The binder covers a surface of TsaE where the edge of a β-sheet meets exposed helices and loops, mixing hydrophobic patches with charged side chains. This TsaE, a tRNA threonylcarbamoyladenosine biosynthesis protein, comes from the PVC group of bacteria. All structures and effects here are computed predictions, not measurements.

Target sequence: MSRKTYTVRSVEETWRVAAEVARLLVPGTVIALHGDLGAGKTTFVQGLGFALGLKRPLTSPTFTVCTEHRTASFTLVHMDLYRLSGPDDLLTIGYPEYLETGAVVAVEWPERAGELIPPDALHVRVSLTDDPETRVIAVSCGEGDGP

Starting minibinder: QDELERMFARFFERAEGKLHLMKNQMEGNLAQGLEEDDLDPEAIKEHVKSIAASPYMRPHAFSQIDVLKERKPELYEEVFEALSEEDREKYRNR

A model of the two together, with the target as the first chain:
């Protein structure tokens, strides 16, 4: 499993890390976003959106679960699974179909998706530190190793 | 730096067969009204310029440029002129 870690001290620095990741996104990629409430998961997805050309910051789709953002590269689908009971709800909202058509799907609270997070997903973990102004962002991909 | 690109190297090999999906997504997005003021052309230029410079992502950049040339020729011209001369030559010779 490959992994790269960044220390960030601002929203703008989080967005810069997200822009580096955006350069590597290909159609059908799943991005699993890990971290506690308020750690910076949605901020990271905002950075992806800006890097892909969105003019306005996206917001987490807490109640609708899923929002589509049409970029000039591909459709970026932002899912927030915080309120879901389990993986069957993802099938109802069309998760596999998004991947088959080549959308890139950014998933907050991916533990609610179970086995529907593919083995080759990109994992982004945003962690708090002892310093309240900093976060650690860990980007990894690969099968089977876990954290 | 290219440490992140090395991490994704095998991922890019699996993605080579997915260029048609990118073209389909981009064509669909343009057909459904990227005419509206939701996208920043400067950010699009910077994105395409950045991935065209990467040997791993270059085929995806060139696929995006092809769609822009057909569907949004004014933006295509801005993007093409934003590329380095080296990358413009690679696009011409592909």
């Amino acid at each position: 499993m490959s992994r790269k870690t960044y220390t960030v001290r601002s929203v703008e620095e989080t967005w810069r890390v997200a822009a580096e990741v955006a350069r590597l996104l290909v159609p059908g990629t799943v991005i699993a976003l890990h971290g506690d409430l308020g750690a910076g998961k949605t901020t990271f997805v905002q950075g992806l959106g800006f890097a892909l050309g969105l003019k306005r910051p996206l917001t987490s789709p807490t109640f609708t679960v899923c929002t589509e953002h049409r970029t000039a590269s591909f459709t970026l689908v932002h899912m927030d699974l915080y309120r879901l009971s389990g993986p069957d709800d993802l099938l109802t909202i069309g998760y596999p179909e998004y991947l088959e058509t080549g959308a890139v799907v950014a998933v907050e609270w991916p533990e609610r998706a179970g086995e529907l997070i593919p083995p080759d997903a990109l994992h982004v973990r945003v962690s708090l530190t002892d310093d309240p102004e900093t976060r650690v962002i860990a980007v990894s991909c690969g099968e089977g190793d876990g954290p | 730096q290219d440490e992140l690109e090395r991490m994704f190297a095998r991922f890019f090999e699996r993605a080579e067969g997915k260029l048609h999906l990118m073209k389909n997504q981009m064509e669909g997005n343009l057909a459904q009204g990227l005419e509206e003021d939701d996208l920043d052309p400067e950010a699009i230029k910077e994105h395409v310029k950045s991935i065209a410079a990467s040997p791993y992502m270059r085929p995806h950049a060139f696929s995006q440029i092809d769609v822009l040339k057909e569907r949004k020729p004014e933006l295509y011209e801005e993007v093409f002129e934003a590329l380095s001369e080296e990358d413009r030559e690679k696009y011409r010779n592909r």

Each variant is compared with the parent, the best design so far. Substitutions are always in the binder, and each contact names the binder residue first and its target partner second.

## Variant 1: E5F, D37E, D38E

Glu5, in helix 1, forms a salt bridge with the target's Arg23, while loop residues Asp37 and Asp38 pair with Lys55 and Arg56. Replacing all three is predicted to impair binding. Those bridges disappear, and Glu38 turns to Arg70. Phenylalanine cannot pair with a charge, and the longer glutamates may fit the loop poorly.

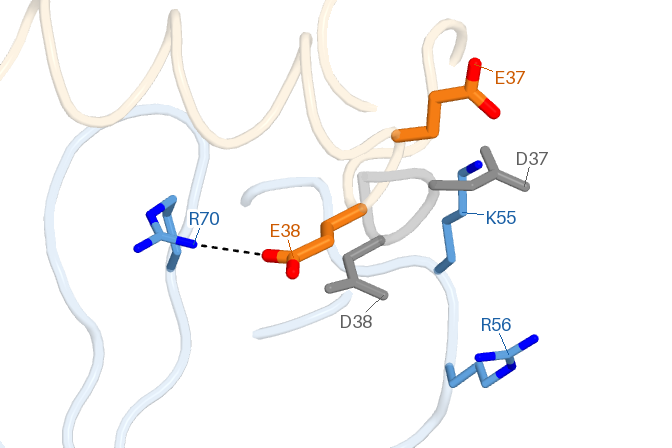
D37E and D38E near target Lys55, Arg56 and Arg70, with old side chains gray, new ones orange and target residues blue. Throughout, dashed lines are the polar contacts of just the one model drawn; the text follows the consensus of the predictions, so the two can differ.

## Variant 2: M7F, I51Y

Met7, in helix 1, lies across the target's strands at Ser2, Arg3 and Val139 through Cys141; Ile51, in helix 3, rests on Arg23. The aromatic pair impairs predicted binding. Tyr51 adds a hydrogen bond to the Leu25 backbone, but Phe7 keeps only Ser2 and Arg3. A rigid ring may follow this surface less well than methionine.

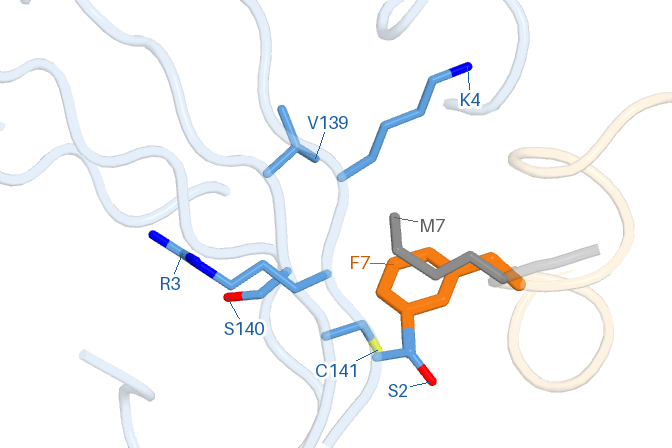
M7F beside target Ser2, Arg3 and Val139 through Cys141.

## Variant 3: E3K, L4M, R14K

In helix 1, Glu3 grazes the target's Lys4, Leu4 nestles among Lys4, Glu20, Val21 and Leu24, and Arg14 forms a salt bridge with Asp120. These substitutions are predicted to impair binding severely. Lys3 stays peripheral, Met4 retains only Leu24, and Lys14 loses the bridge. Both ends of the helix probably loosen.

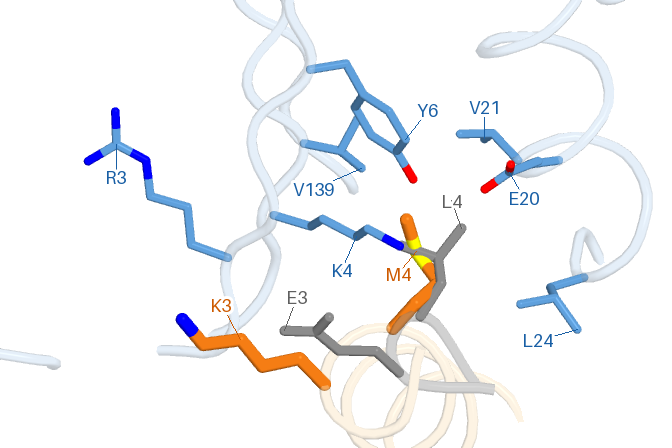
L4M and E3K near target Lys4, Glu20, Val21 and Leu24.

## Variant 4: K18Q, A43L, I44V

Loop residue Lys18 brushes the target's Pro27. In helix 3, Ala43 hardly reaches Phe50, Ala51 and Gly53, while Ile44 sits against Ala72. The set is predicted to improve binding and becomes the parent. Leu43 now presses on Phe50 and Gly53, whereas Gln18 and Val44 make only glancing contacts. Better hydrophobic coverage is a plausible cause, though no substitution is isolated.

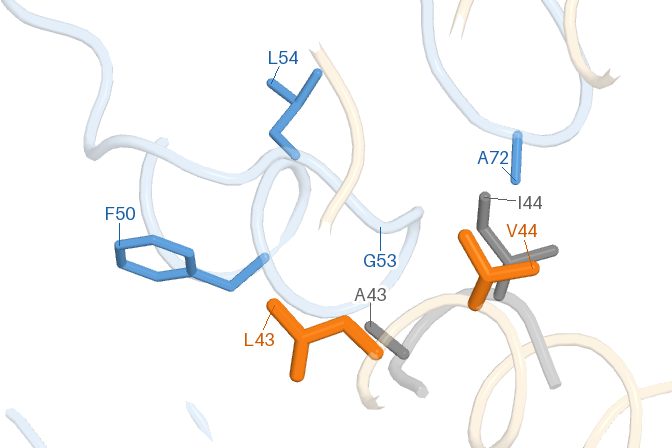
A43L and I44V with target Phe50, Gly53, Leu54 and Ala72.

## Variant 5: R14K, G33Q

Arg14 pairs with the target's Asp120, and Gly33, in helix 2, skims Arg70. Predicted binding is sharply impaired. Gln33 settles against Arg70, but Lys14 again loses the salt bridge. Lysine's shorter reach may make that pairing less dependable.

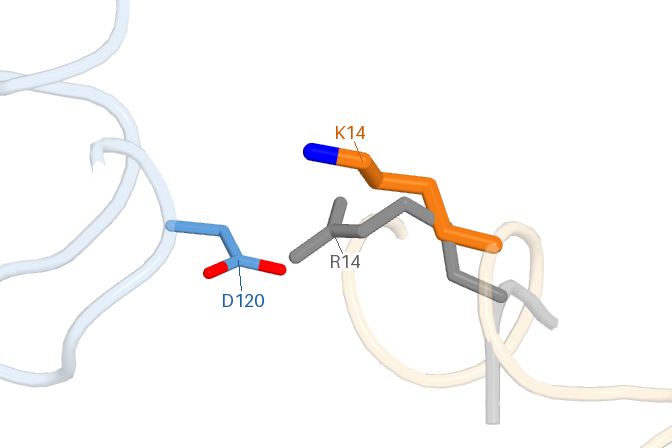
R14K beside target Asp120.

## Variant 6: M7F, M22L, D38H

Met7 spans the target's strands, Met22 in helix 2 touches Pro27, and Asp38 hydrogen-bonds to Lys55, backbone to backbone. The model has this combination impairing binding. Leu22 and His38 preserve their contacts, while Phe7 shifts to Cys141 and Gly142. Once more, the ring seems to cover only part of methionine's site.

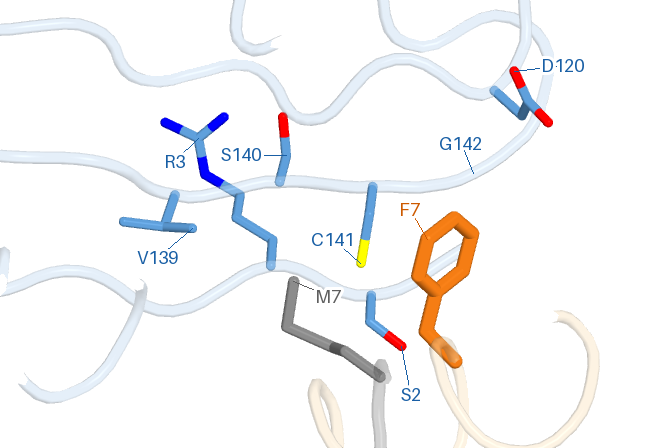
M7F near target Ser2, Arg3 and Val139 through Gly142.

## Variant 7: E3D, Q18S, N29S

Glu3 and Gln18 lightly touch the target, near Lys4 and Pro27 respectively, and Asn29 in helix 2 lies against Arg70 and Phe74. Shortening all three leaves predicted binding about the same, and the parent stays. Asp3 remains marginal and Ser18 loses contact. Ser29 bonds to the backbone at Thr71 and Phe74, perhaps offsetting its departure from Arg70.

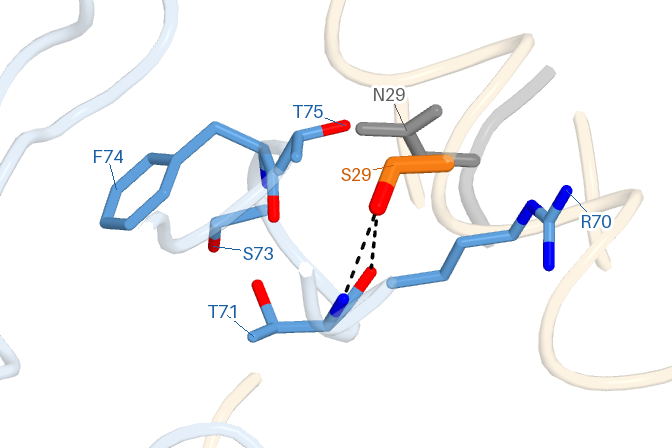
N29S among target Arg70, Thr71, Ser73, Phe74 and Thr75.

## Variant 8: D2S, Q32N

Asp2 has no steady target partner, and Gln32, in helix 2, leans on Arg70. The pair has little predicted effect on binding and is not kept. Ser2 stays free and Asn32 scarcely reaches Arg70, suggesting that this contact contributes little.

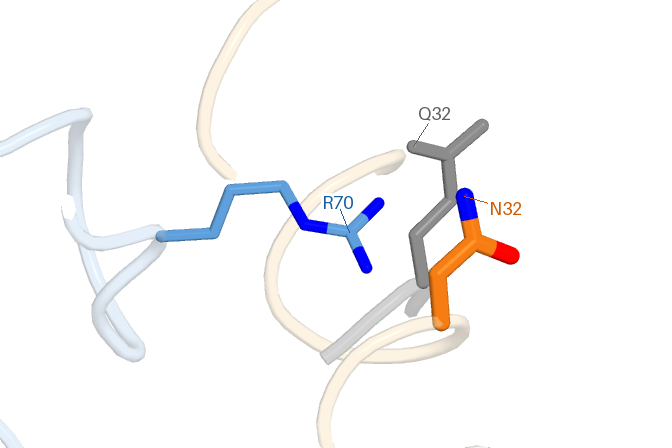
Q32N beside target Arg70.

## Variant 9: F12E, D38E, L39Y

Phe12, in helix 1, covers the target's Leu24 and Val26. In the loop, Asp38 holds the Lys55 backbone and Leu39 fits among Gly53, Leu54, Thr71 and Ala72. The prediction is heavily impaired binding. Glu38 gains a bridge to Arg70 and Tyr39 a bond to the Thr71 backbone, but Glu12 loses contact. Putting a charge on that hydrophobic patch may outweigh both gains.

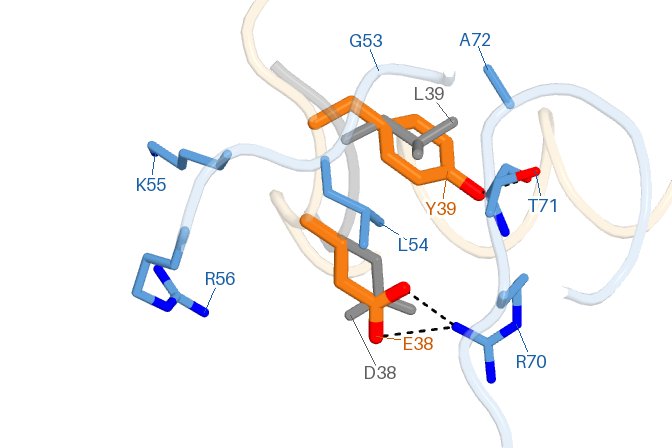
L39Y and D38E near target Gly53 through Arg56 and Arg70 through Ala72.

## Variant 10: F8I, G33W, S54F

Phe8, in helix 1, packs against the target's Leu24 and Leu122; Gly33 and loop residue Ser54 graze Arg70 and Leu24 respectively. Together the substitutions are predicted to impair binding greatly. No reliable bound arrangement emerges, so contacts cannot show whether the smaller residue at 8 or the added bulk elsewhere is responsible.

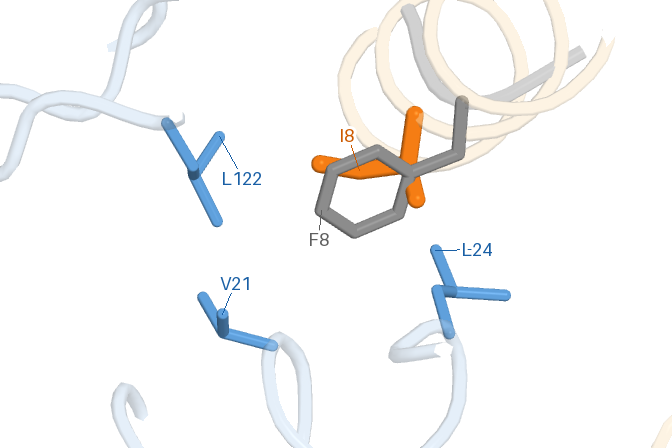
F8I with target Val21, Leu24 and Leu122.

## Variant 11: L4F, Q32E, D38S

Leu4 contacts the target's Glu20, Leu24 and Val139, Gln32 meets Arg70, and Asp38 bonds to the Lys55 backbone. Predicted binding is essentially unchanged, so the parent remains. Phe4 fits against Val21 and Leu24, Glu32 bridges to Arg70, and Ser38 keeps the backbone bond, which needs no particular side chain. Met7 slips off Val139 through Cys141, possibly cancelling any gain.

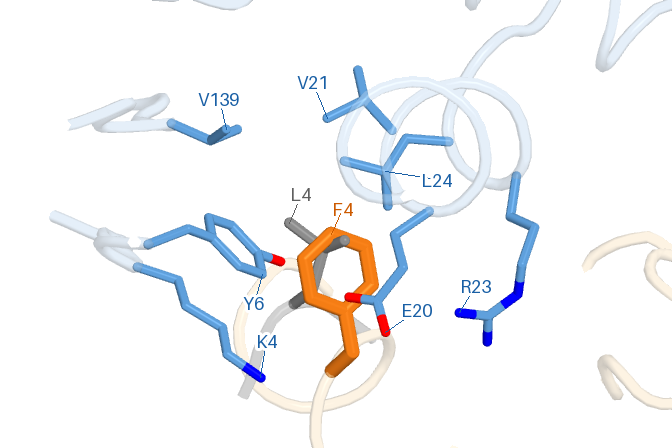
L4F near target Lys4, Glu20, Val21, Leu24 and Val139.

## Variant 12: F11L, R14Q, Q64N

Phe11, in helix 1, brushes the target's Val26 and Asp120, Arg14 pairs with Asp120, and Gln64 in helix 4 bonds to the Ala72 backbone. This trio is expected to impair binding badly. The model cannot place the binder with confidence. Neutral glutamine cannot form the salt bridge, but the two other shortened side chains could also matter.

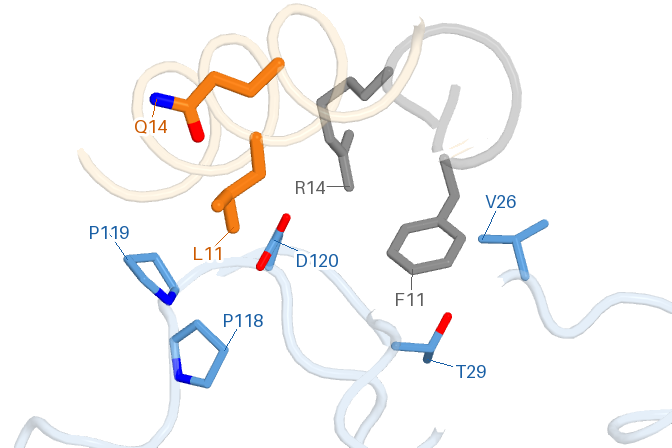
F11L and R14Q laid onto the parent's pose, near target Val26, Pro118, Pro119 and Asp120.

## Variant 13: L19R, H60F

Leu19, in helix 2, touches the target's Val26 and Pro27, while His60, in helix 4, hydrogen-bonds to Ser73. Predicted binding improves, making this the new parent. Arg19 has no steady partner and Phe60 only grazes Val26, so their own contacts do not explain the gain. It may be indirect: Met22 now reaches Val26, and Asn29 bonds to Arg70 and the Thr71 backbone.

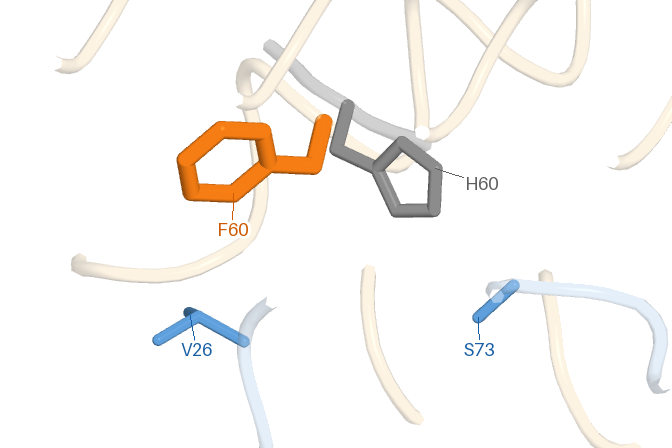
H60F with target Val26 and Ser73.

## Variant 14: R14K, Q25W

Arg14 pairs with the target's Asp120, and Gln25, in helix 2, rests on Pro27. No appreciable change in binding is predicted, and the parent stands. Trp25 extends over Glu100, Thr101 and Gly102, and this time Lys14 keeps the salt bridge. The bridge may therefore matter more than which base supplies it, although tryptophan could be masking a cost.

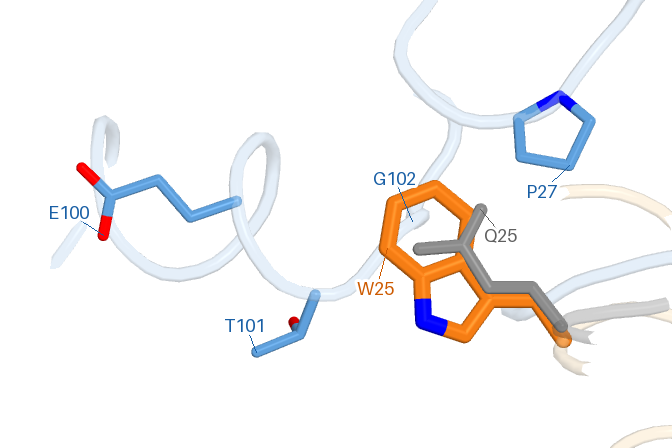
Q25W with target Pro27, Glu100, Thr101 and Gly102.

## Variant 15: L30M, D40R

Leu30, in helix 2, contacts the target's Ala72; loop residue Asp40 bonds to the Gly53 backbone and lies against Lys55. These substitutions are predicted to impair binding. Both positions keep their contacts, and Met30 adds a backbone bond to Ala72, though Val44 loses its packing there. Repulsion between Arg40 and the target's Lys55 is a possible cause.

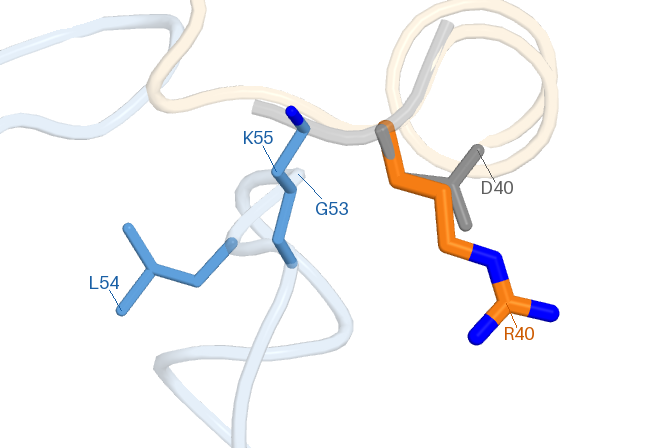
D40R beside target Gly53, Leu54 and Lys55.

## Variant 16: L39M, L43Q

Leu39 sits among the target's Gly53, Thr71 and Ala72, and Leu43 covers Phe50 and Gly53. Exchanging both impairs computed binding. Met39 retains only Ala72, Gln43 leaves Phe50, and Asp37 and Asp38 lose their salt bridge and backbone bond to Lys55. The leucines probably help seat this loop.

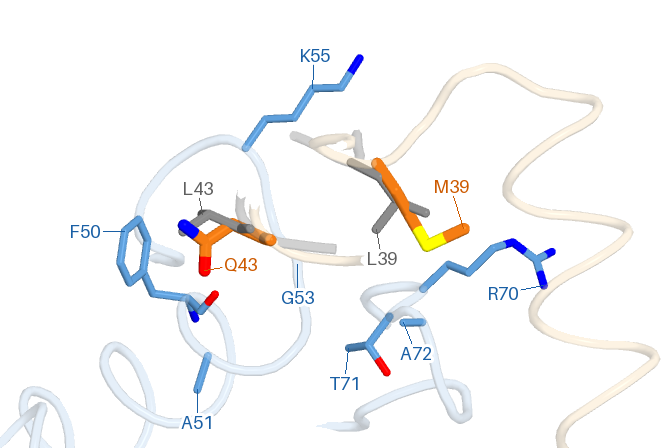
L39M and L43Q near target Phe50, Gly53, Lys55, Thr71 and Ala72.

## What the target favors

The best design is variant 13, carrying K18Q, L19R, A43L, I44V and H60F. It is predicted to bind far better than the start, with a confidently modelled interface.

Final sequence: QDELERMFARFFERAEGQRHLMKNQMEGNLAQGLEEDDLDPELVKEHVKSIAASPYMRPFAFSQIDVLKERKPELYEEVFEALSEEDREKYRNR

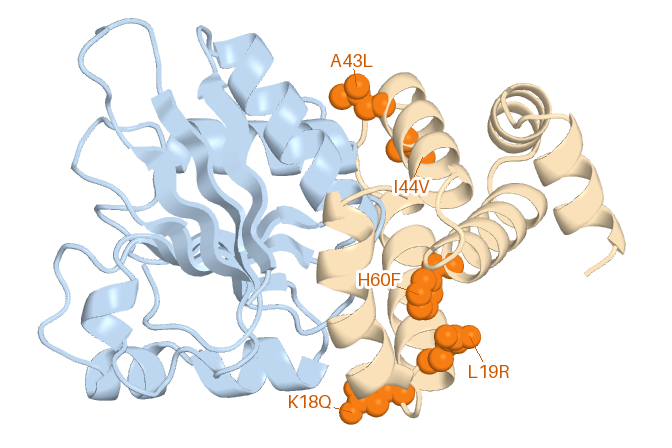
The final complex, with the target pale blue, the binder pale orange and side chains that differ from the start as orange spheres.

Because substitutions came in groups, preferences at single positions are inferences. The predictions favor a hydrophobic face on binder helix 1: leucine or phenylalanine at 4, flexible methionine at 7, and phenylalanines at 8 and 12, covering the target's Val21, Leu24, Val26, Leu122 and neighboring strands. Flanking salt bridges run from binder Glu5 to target Arg23 and from binder position 14 to target Asp120, where arginine is more dependable than lysine.

Further along, they favor a small polar residue at binder position 29, aspartates at 37 and 40 beside the target's Lys55, and leucines at 39 and 43 near its Phe50, Gly53 and Ala72. Binder positions 32 and 38 appear more tolerant, and the final design also has Arg19 and Phe60, whose role seems indirect.

The predictions argue against charged or polar replacements on the hydrophobic patches, phenylalanine at binder position 7, and a positive charge next to the target's Lys55. Both variants that enlarge binder Gly33 also fare poorly, though each has other possible causes.